Interviewer: At the centre of this site is an arginine on a helix of the target, the TnpV protein from Tyzzerella. The binder is a nanobody, numbered sequentially rather than by an antibody scheme.

Target: MRKEKFNENNGLSYELGEDSMYYPTIEIMELKVGKYGKLAMEHMRELNQIDYNSLGIRGKLPEIFNDIDNKVYEMIDRLMEKKLKEEPIQDEWNVLEIERHKKMLHREVEEIVLKEIVYKDHFKDIDMEEIIFGE

Starting binder: EVQLVESGGGVVQPGGSLRLSCVASRISLELLDMAWYRQTPGNQRDWLATINYNGRTNYADSVKGRFTVSRDNAKNTVYLQMNSLRPEDTALYYCRDLYFGYWGQGTLVTVSS

Predicted complex (target, then binder):
């Protein structure tokens, strides 16, 4: 078996894993998937390895998890804007107090999106038969 | 618990109109992008329309120009106005929140001559 393969149809390089399956190279996945998408991807690898491997062979993982990553950043931005309106920066605060406040709110928001978006079953609504058989 | 409840389905003649509503409880739609889907027996759900939290809309080609999605955040509701209905529009219609992934129960639309 080759140690590496290139798929011309999706433009991804693959490496042979210890389970004799091909996986996209780590560098390519890191370039195409952000922080929250990687967390969701690792979550799904543990939750549903069979479908994860099937989607990986077909080069579908970056598309799925990039979309999740974008959704998380968008919701963080929306939630932060709402939180700052509810708990506004005070005029008497210095730069350190402002930064501490923003960090506190960001941690609260991040905890929400990790729980409610990132650590969910992202394959539940995917029609695996359509992806496998092309219809 | 969070619920999305669709209503407004029914039986109409071809060329008729219906307005579907999707009311949310225990979740605010204010920050959410919302979408409408439909499903016929034995098929997967087909995307129809999306409305983002700022009111920007996108439509599937099959319904563009006939269906209009809108939102009323004060009522926590999303609407689908369906005009020029055709027999092939007969389906179960669902609303969905695109960030947390909640679905409604569906409302049936039947277009028959």
């Amino acid at each position: 078996m080759r140690k590496e393969k290139f798929n011309e149809n999706n433009g991804l390089s693959y490496e042979l894993g210890e389970d004799s399956m091909y996986y996209p190279t780590i560098e390519i996945m890191e370039l195409k998937v952000g922080k929250y998408g990687k967390l969701a991807m690792e979550h799904m690898r543990e939750l549903n390895q069979i479908d994860y491997n099937s989607l990986g062979i077909r080069g579908k993982l970056p598309e799925i998890f990039n979309d999740i990553d974008n959704k998380v950043y968008e919701m963080i931005d929306r939630l932060m804007e709402k939180k700052l309106k509810e708990e506004p920066i005070q005029d008497e605060w210095n730069v350190l107090e402002i930064e501490r406040h923003k960090k506190m709110l960001h941690r609260e928001v991040e905890e929400i999106v990790l729980k409610e978006i990132v650590y969910k079953d992202h394959f539940k609504d995917i029609d695996m038969e359509e992806i496998i058989f092309g219809e | 618990e969070v619920q999305l409840v669709e209503s407004g389905g029914g039986v109409v003649q071809p060329g008729g109109s219906l307005r579907l509503s999707c009311v949310a409880s225990r979740i605010s739609l204010e920050l959410l992008d919302m979408a409408w889907y439909r499903q016929t027996p034995g098929n997967q759900r087909d995307w129809l329309a999306t409305i983002n939290y700022n009111g920007r809309t996108n439509y599937a080609d099959s319904v563009k120009g006939r269906f209009t999605v809108s939102r009323d955040n004060a009522k926590n509701t999303v609407y689908l106005q369906m005009n020029s209905l055709r027999p092939e529009d007969t389906a179960l219609y669902y609303c969905r929140d695109l960030y947390f992934g909640y679905w409604g129960q569906g409302t049936l639309v039947t277009v028959s001559s």

What surrounds that arginine?

Designer: It is R78, on a helical stretch with target K71, E74, M75, L79, E81 and K82. Target E116, I117 and the loop residue D125 also line the site. Binder L31, D33, Y53 and Y99 all start out touching R78. Every structure and every shift in binding here is computed, and none is confirmed by measurement.

Interviewer: The first round is Y102Q, in CDR3, where the tyrosine only grazes target E116. Any binding penalty?

Designer: Yes, a predicted penalty, so the starting design remains the reference, our best so far. The variant has no reliable pose, and such a light contact doesn't explain the loss.

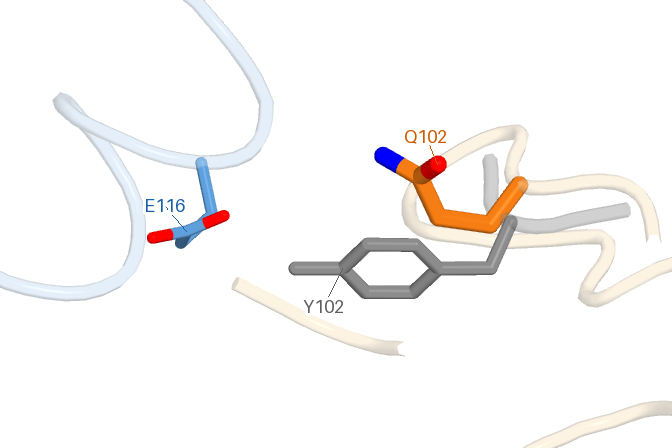
Y102Q near target E116, with the old side chain gray, the new one orange and target residues blue. Each close-up shows one of several predicted models, with close polar atoms joined by dashes; a bond that most other predictions lack is treated as absent in the text.

Interviewer: Suppose L31M, R96D and F100Y go in together. L31, in CDR1, rests against target R78, L79 and K82, and its backbone hydrogen-bonds to R78. In CDR3, R96 brushes D125 and F100 lies against E116 and I117. What happens to binding?

Designer: It is predicted to weaken, and no dependable pose emerges. A more flexible chain, a reversed charge and an added hydroxyl arrive at once, so none can take the blame alone.

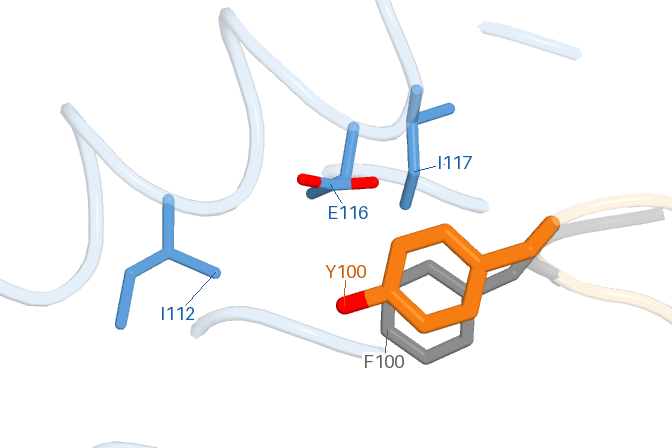
F100Y overlaid on the earlier pose, with target I112, E116 and I117.

Interviewer: Sort L31E with Y102K: stronger, weaker or no change? That leucine touches target R78, L79 and K82, and the tyrosine skims E116.

Designer: Weaker, by prediction, with the placement uncertain. Both new charges look complementary to their neighbours, but glutamate may be a poor partner for greasy L79, and replacing Y102 has already proved costly in the model.

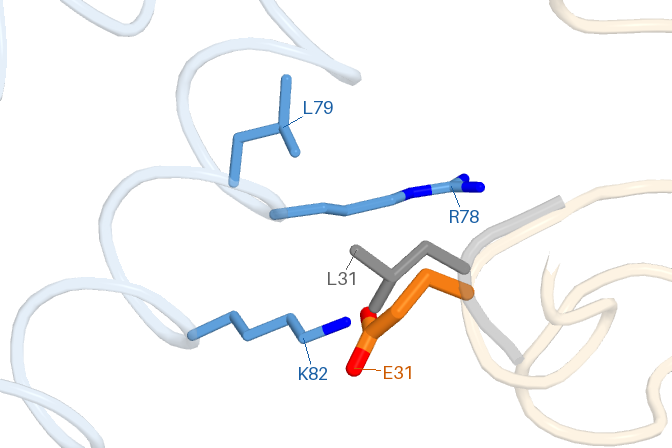
L31E overlaid on the earlier pose, with target R78, L79 and K82.

Interviewer: Any penalty from L31W with Y53D? Both old residues, L31 in CDR1 and Y53 in CDR2, lean on target R78.

Designer: Yes, a large predicted one, and the pose is unresolved. Tryptophan may crowd the helix, while aspartate gives up a ring that can lie along an arginine. The two effects can't be separated.

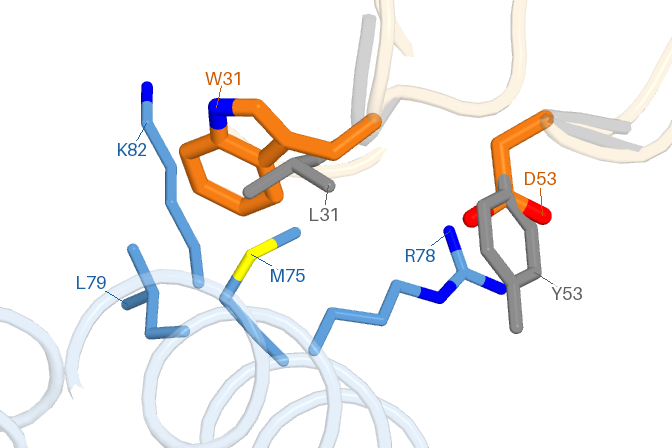
L31W and Y53D overlaid on the earlier pose, with target M75, R78, L79 and K82.

Interviewer: Suppose we introduce N54R, in CDR2, where the asparagine has no lasting contact with the target.

Designer: Binding is predicted to improve, and this becomes the reference. R54 forms a salt bridge with target E81, probably because arginine has the reach and charge that asparagine lacks. The pose also shifts. Binder L31 loses its packing against R78 and K82, while binder D33 escapes the like charge of target E74, which may help too.

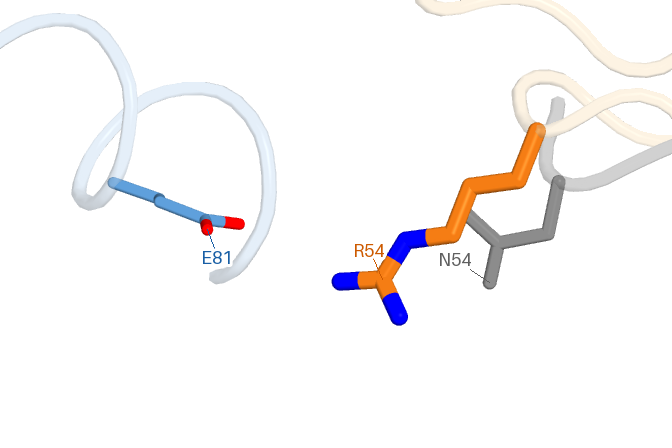
N54R with target E81.

Interviewer: Which bin for E30D: stronger, weaker or no change? This CDR1 glutamate has a salt bridge to target K82.

Designer: Essentially no change in the prediction, so the reference stands. Aspartate keeps the bridge, which suggests the flexible lysine can meet either length of acid.

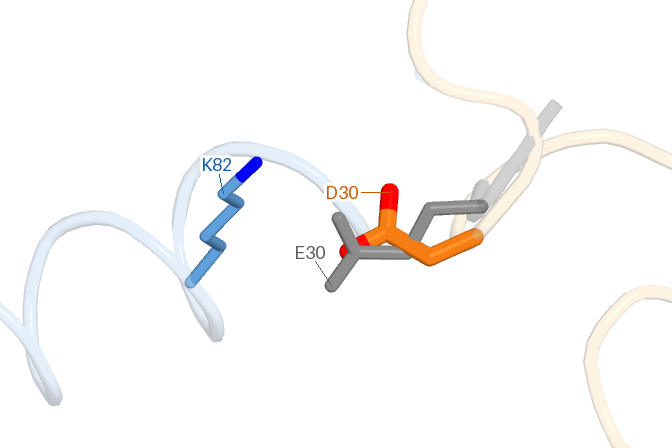
E30D with target K82.

Interviewer: Is there a penalty for D33E, R54S and F100L together? D33, in CDR1, pairs with target R78, R54 pairs with E81, and F100 sits against E116 and I117.

Designer: Yes, a heavy predicted penalty, without a trustworthy pose. Serine cannot make the salt bridge to E81, a plausible cost, but the longer acid and the missing ring could matter as well.

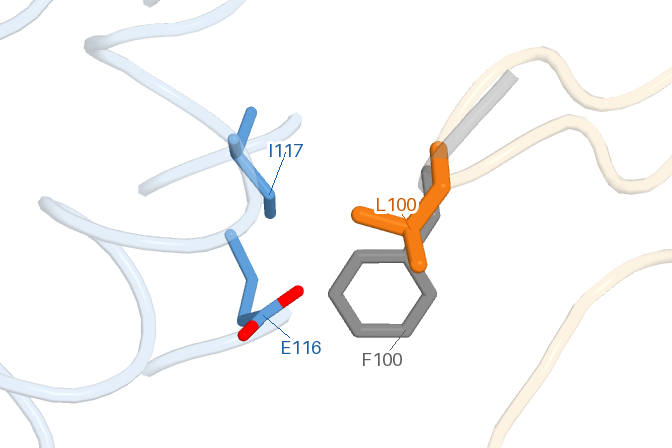
F100L overlaid on the earlier pose, with target E116 and I117.

Interviewer: Suppose Y53A goes in alone, replacing the tyrosine that lies against target R78.

Designer: Binding is expected to weaken sharply, and the model finds no convincing pose. This time the loss belongs to one position. The likely reason is that a methyl group cannot cover the arginine as a broad ring does.

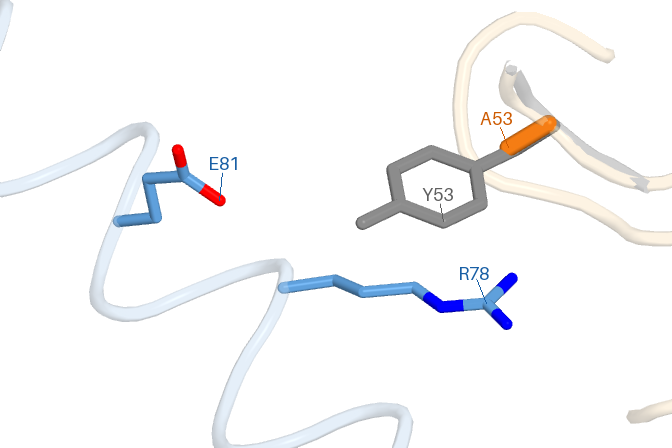
Y53A overlaid on the earlier pose, with target R78 and E81.

Interviewer: Sort L29V, T57I and Y99F, taken together. L29 in CDR1 and T57 in CDR2 have no steady hold on the target. Y99, in CDR3, presses against K71, E74, M75 and R78, and hydrogen-bonds to E74 and R78.

Designer: A stronger binder, as predicted, and all three carry forward. F99 keeps that packing without the hydrogen bonds, so the hydroxyl seems dispensable. V29 and I57 make no steady contact either. The pose moves again: binder E30 gains packing on K82, and L31 on M75 and R78. Binder R96 loses a salt bridge it had by then with D125, and F100 leaves E116. The new fit may explain the gain, but no single change earns the credit.

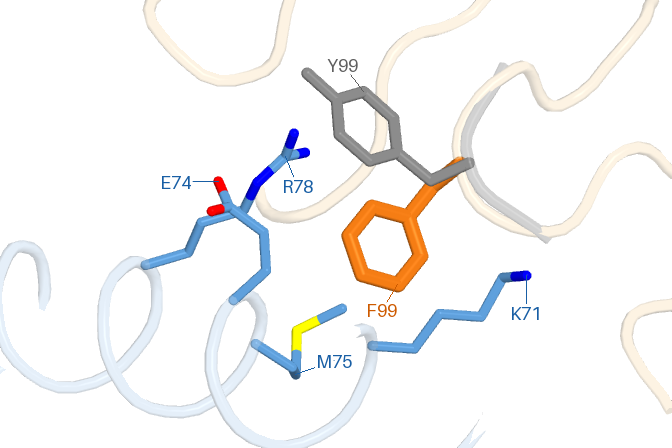
Y99F with target K71, E74, M75 and R78, the old binder overlaid on the new pose.

Interviewer: Any penalty from Y53T with F100L? Y53 still covers target R78, and F100 now nestles against K71, M75 and I117.

Designer: Yes, a large one in the model, and no pose can be trusted. Two aromatic rings give way to smaller side chains. The alanine result makes position 53 a suspect, though leucine may also underfill the space at 100.

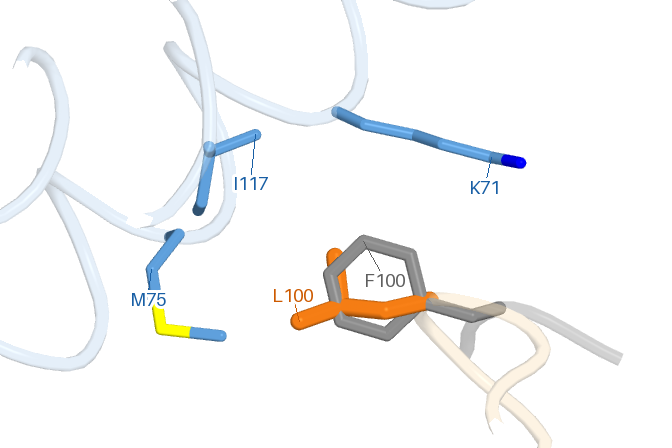
F100L with target K71, M75 and I117.

Interviewer: Suppose E30L and Y102D are introduced. E30 both packs against target K82 and pairs with its charge, while Y102 now lightly touches D125.

Designer: Predicted binding drops steeply, leaving the placement in doubt. Leucine cannot keep the salt bridge, and aspartate would put one acid near another. Either could be responsible.

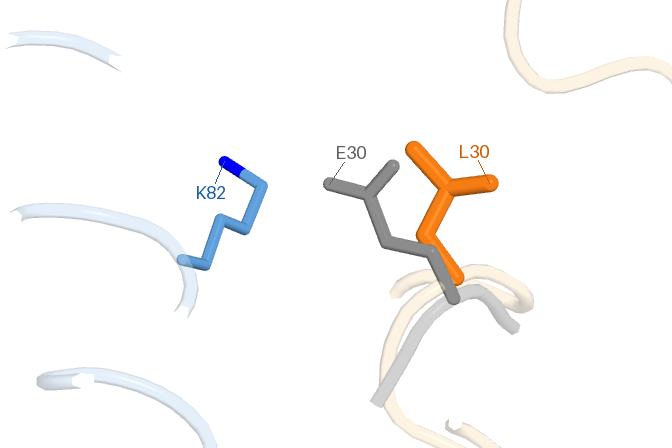
E30L overlaid on the earlier pose, with target K82.

Interviewer: Where would you sort F100K by itself? The phenylalanine contacts target K71, M75 and I117.

Designer: Under much weaker predicted binders, with no settled pose. Lysine would bring a positive charge up to two hydrophobic residues and another lysine, which probably suits this patch badly.

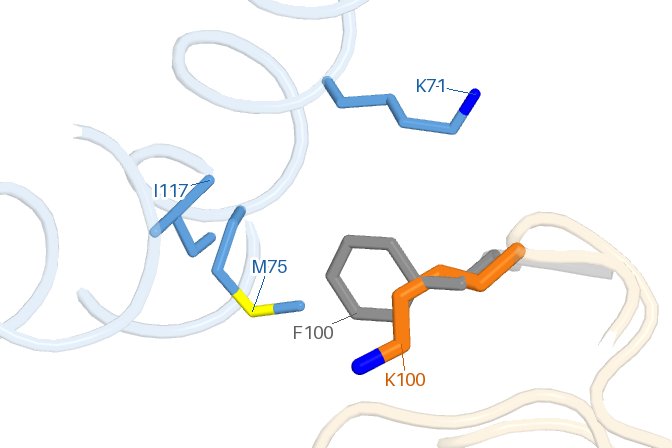
F100K overlaid on the earlier pose, with target K71, M75 and I117.

Interviewer: Any penalty from E30D with L98N? E30 has its packing and salt bridge with target K82, and L98, in CDR3, has no persistent contact in the reference.

Designer: None; it's a predicted bonus, and this is the new reference. D30 keeps both interactions, and N98 has no steady partner, so the contacts don't explain the gain. E30D was neutral earlier, which hints at L98N, but that was in a different background and pose.

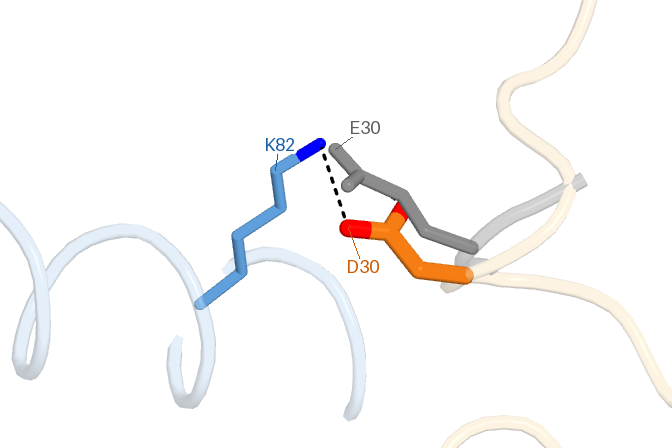
E30D with target K82.

Interviewer: Suppose we combine L31K, Y53K and F99W. L31 packs against target M75, R78 and L79, with its backbone bond to R78. Y53 lies on R78, and F99 meets K71, E74, M75 and R78.

Designer: Binding is expected to fall a long way, and the pose is undetermined. Two lysines beside an arginine invite repulsion, and tryptophan may be too bulky, though their shares are unknown.

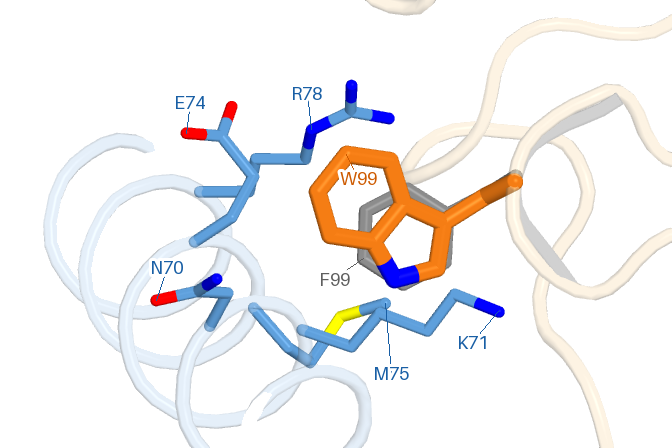
F99W overlaid on the earlier pose, with target N70, K71, E74, M75 and R78.

Interviewer: Sort L31Y with Y53I. Again the leucine touches target M75, R78 and L79, and the tyrosine touches R78.

Designer: Much weaker in the prediction, with no firm pose. Tyrosine may overfill the leucine's place, and isoleucine, though hydrophobic, offers the arginine no flat face. Neither change is isolated.

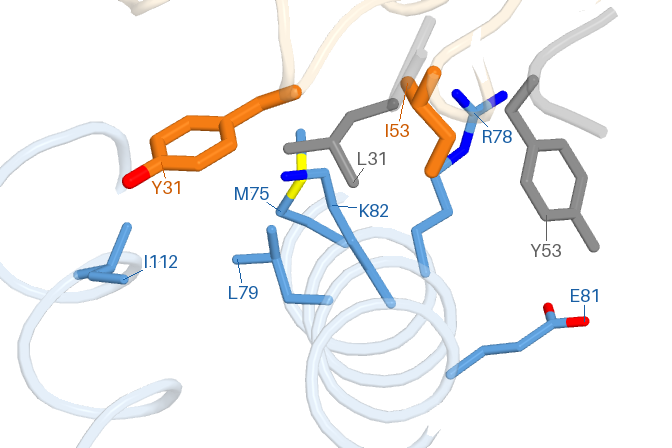
L31Y and Y53I with target M75, R78, L79, E81, K82 and I112.

Interviewer: Which design comes out best overall?

Designer: The one from round thirteen, carrying L29V, E30D, N54R, T57I, L98N and Y99F. It is predicted to bind far better than the start, with moderate confidence in its interface.

Final binder: EVQLVESGGGVVQPGGSLRLSCVASRISVDLLDMAWYRQTPGNQRDWLATINYRGRINYADSVKGRFTVSRDNAKNTVYLQMNSLRPEDTALYYCRDNFFGYWGQGTLVTVSS

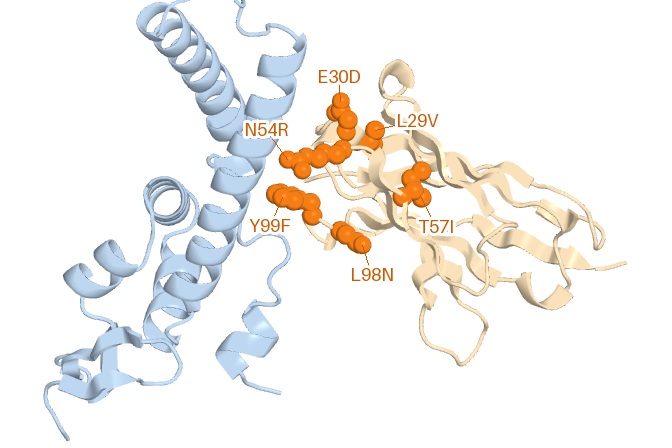
The final complex, with the target pale blue, the binder pale orange and the side chains that differ from the start as orange spheres.

Interviewer: So what does this target want from a binder?

Designer: The predictions favor surrounding target R78, with binder Y53 and F99 against it, D33 pairing with its charge, and L31 bonding to it through the backbone while packing on M75 and L79. They favor phenylalanine at binder 100 for the patch of K71, M75 and I117. Around that core they favor matched charges: an acid at binder 30 for K82 and arginine at 54 for E81. In the final model, binder R26 also pairs with E116, though it is never varied, and Y102 packs against and hydrogen-bonds to D125.

They disfavor stripping the ring from 53, putting a positive charge at 100, or trading Y102 for glutamine. Every variant replacing L31 also fares worse, but always alongside other changes, so the case for leucine is less certain. Finally, opposite charge alone seems a poor reason to give up a side chain that already packs against the target.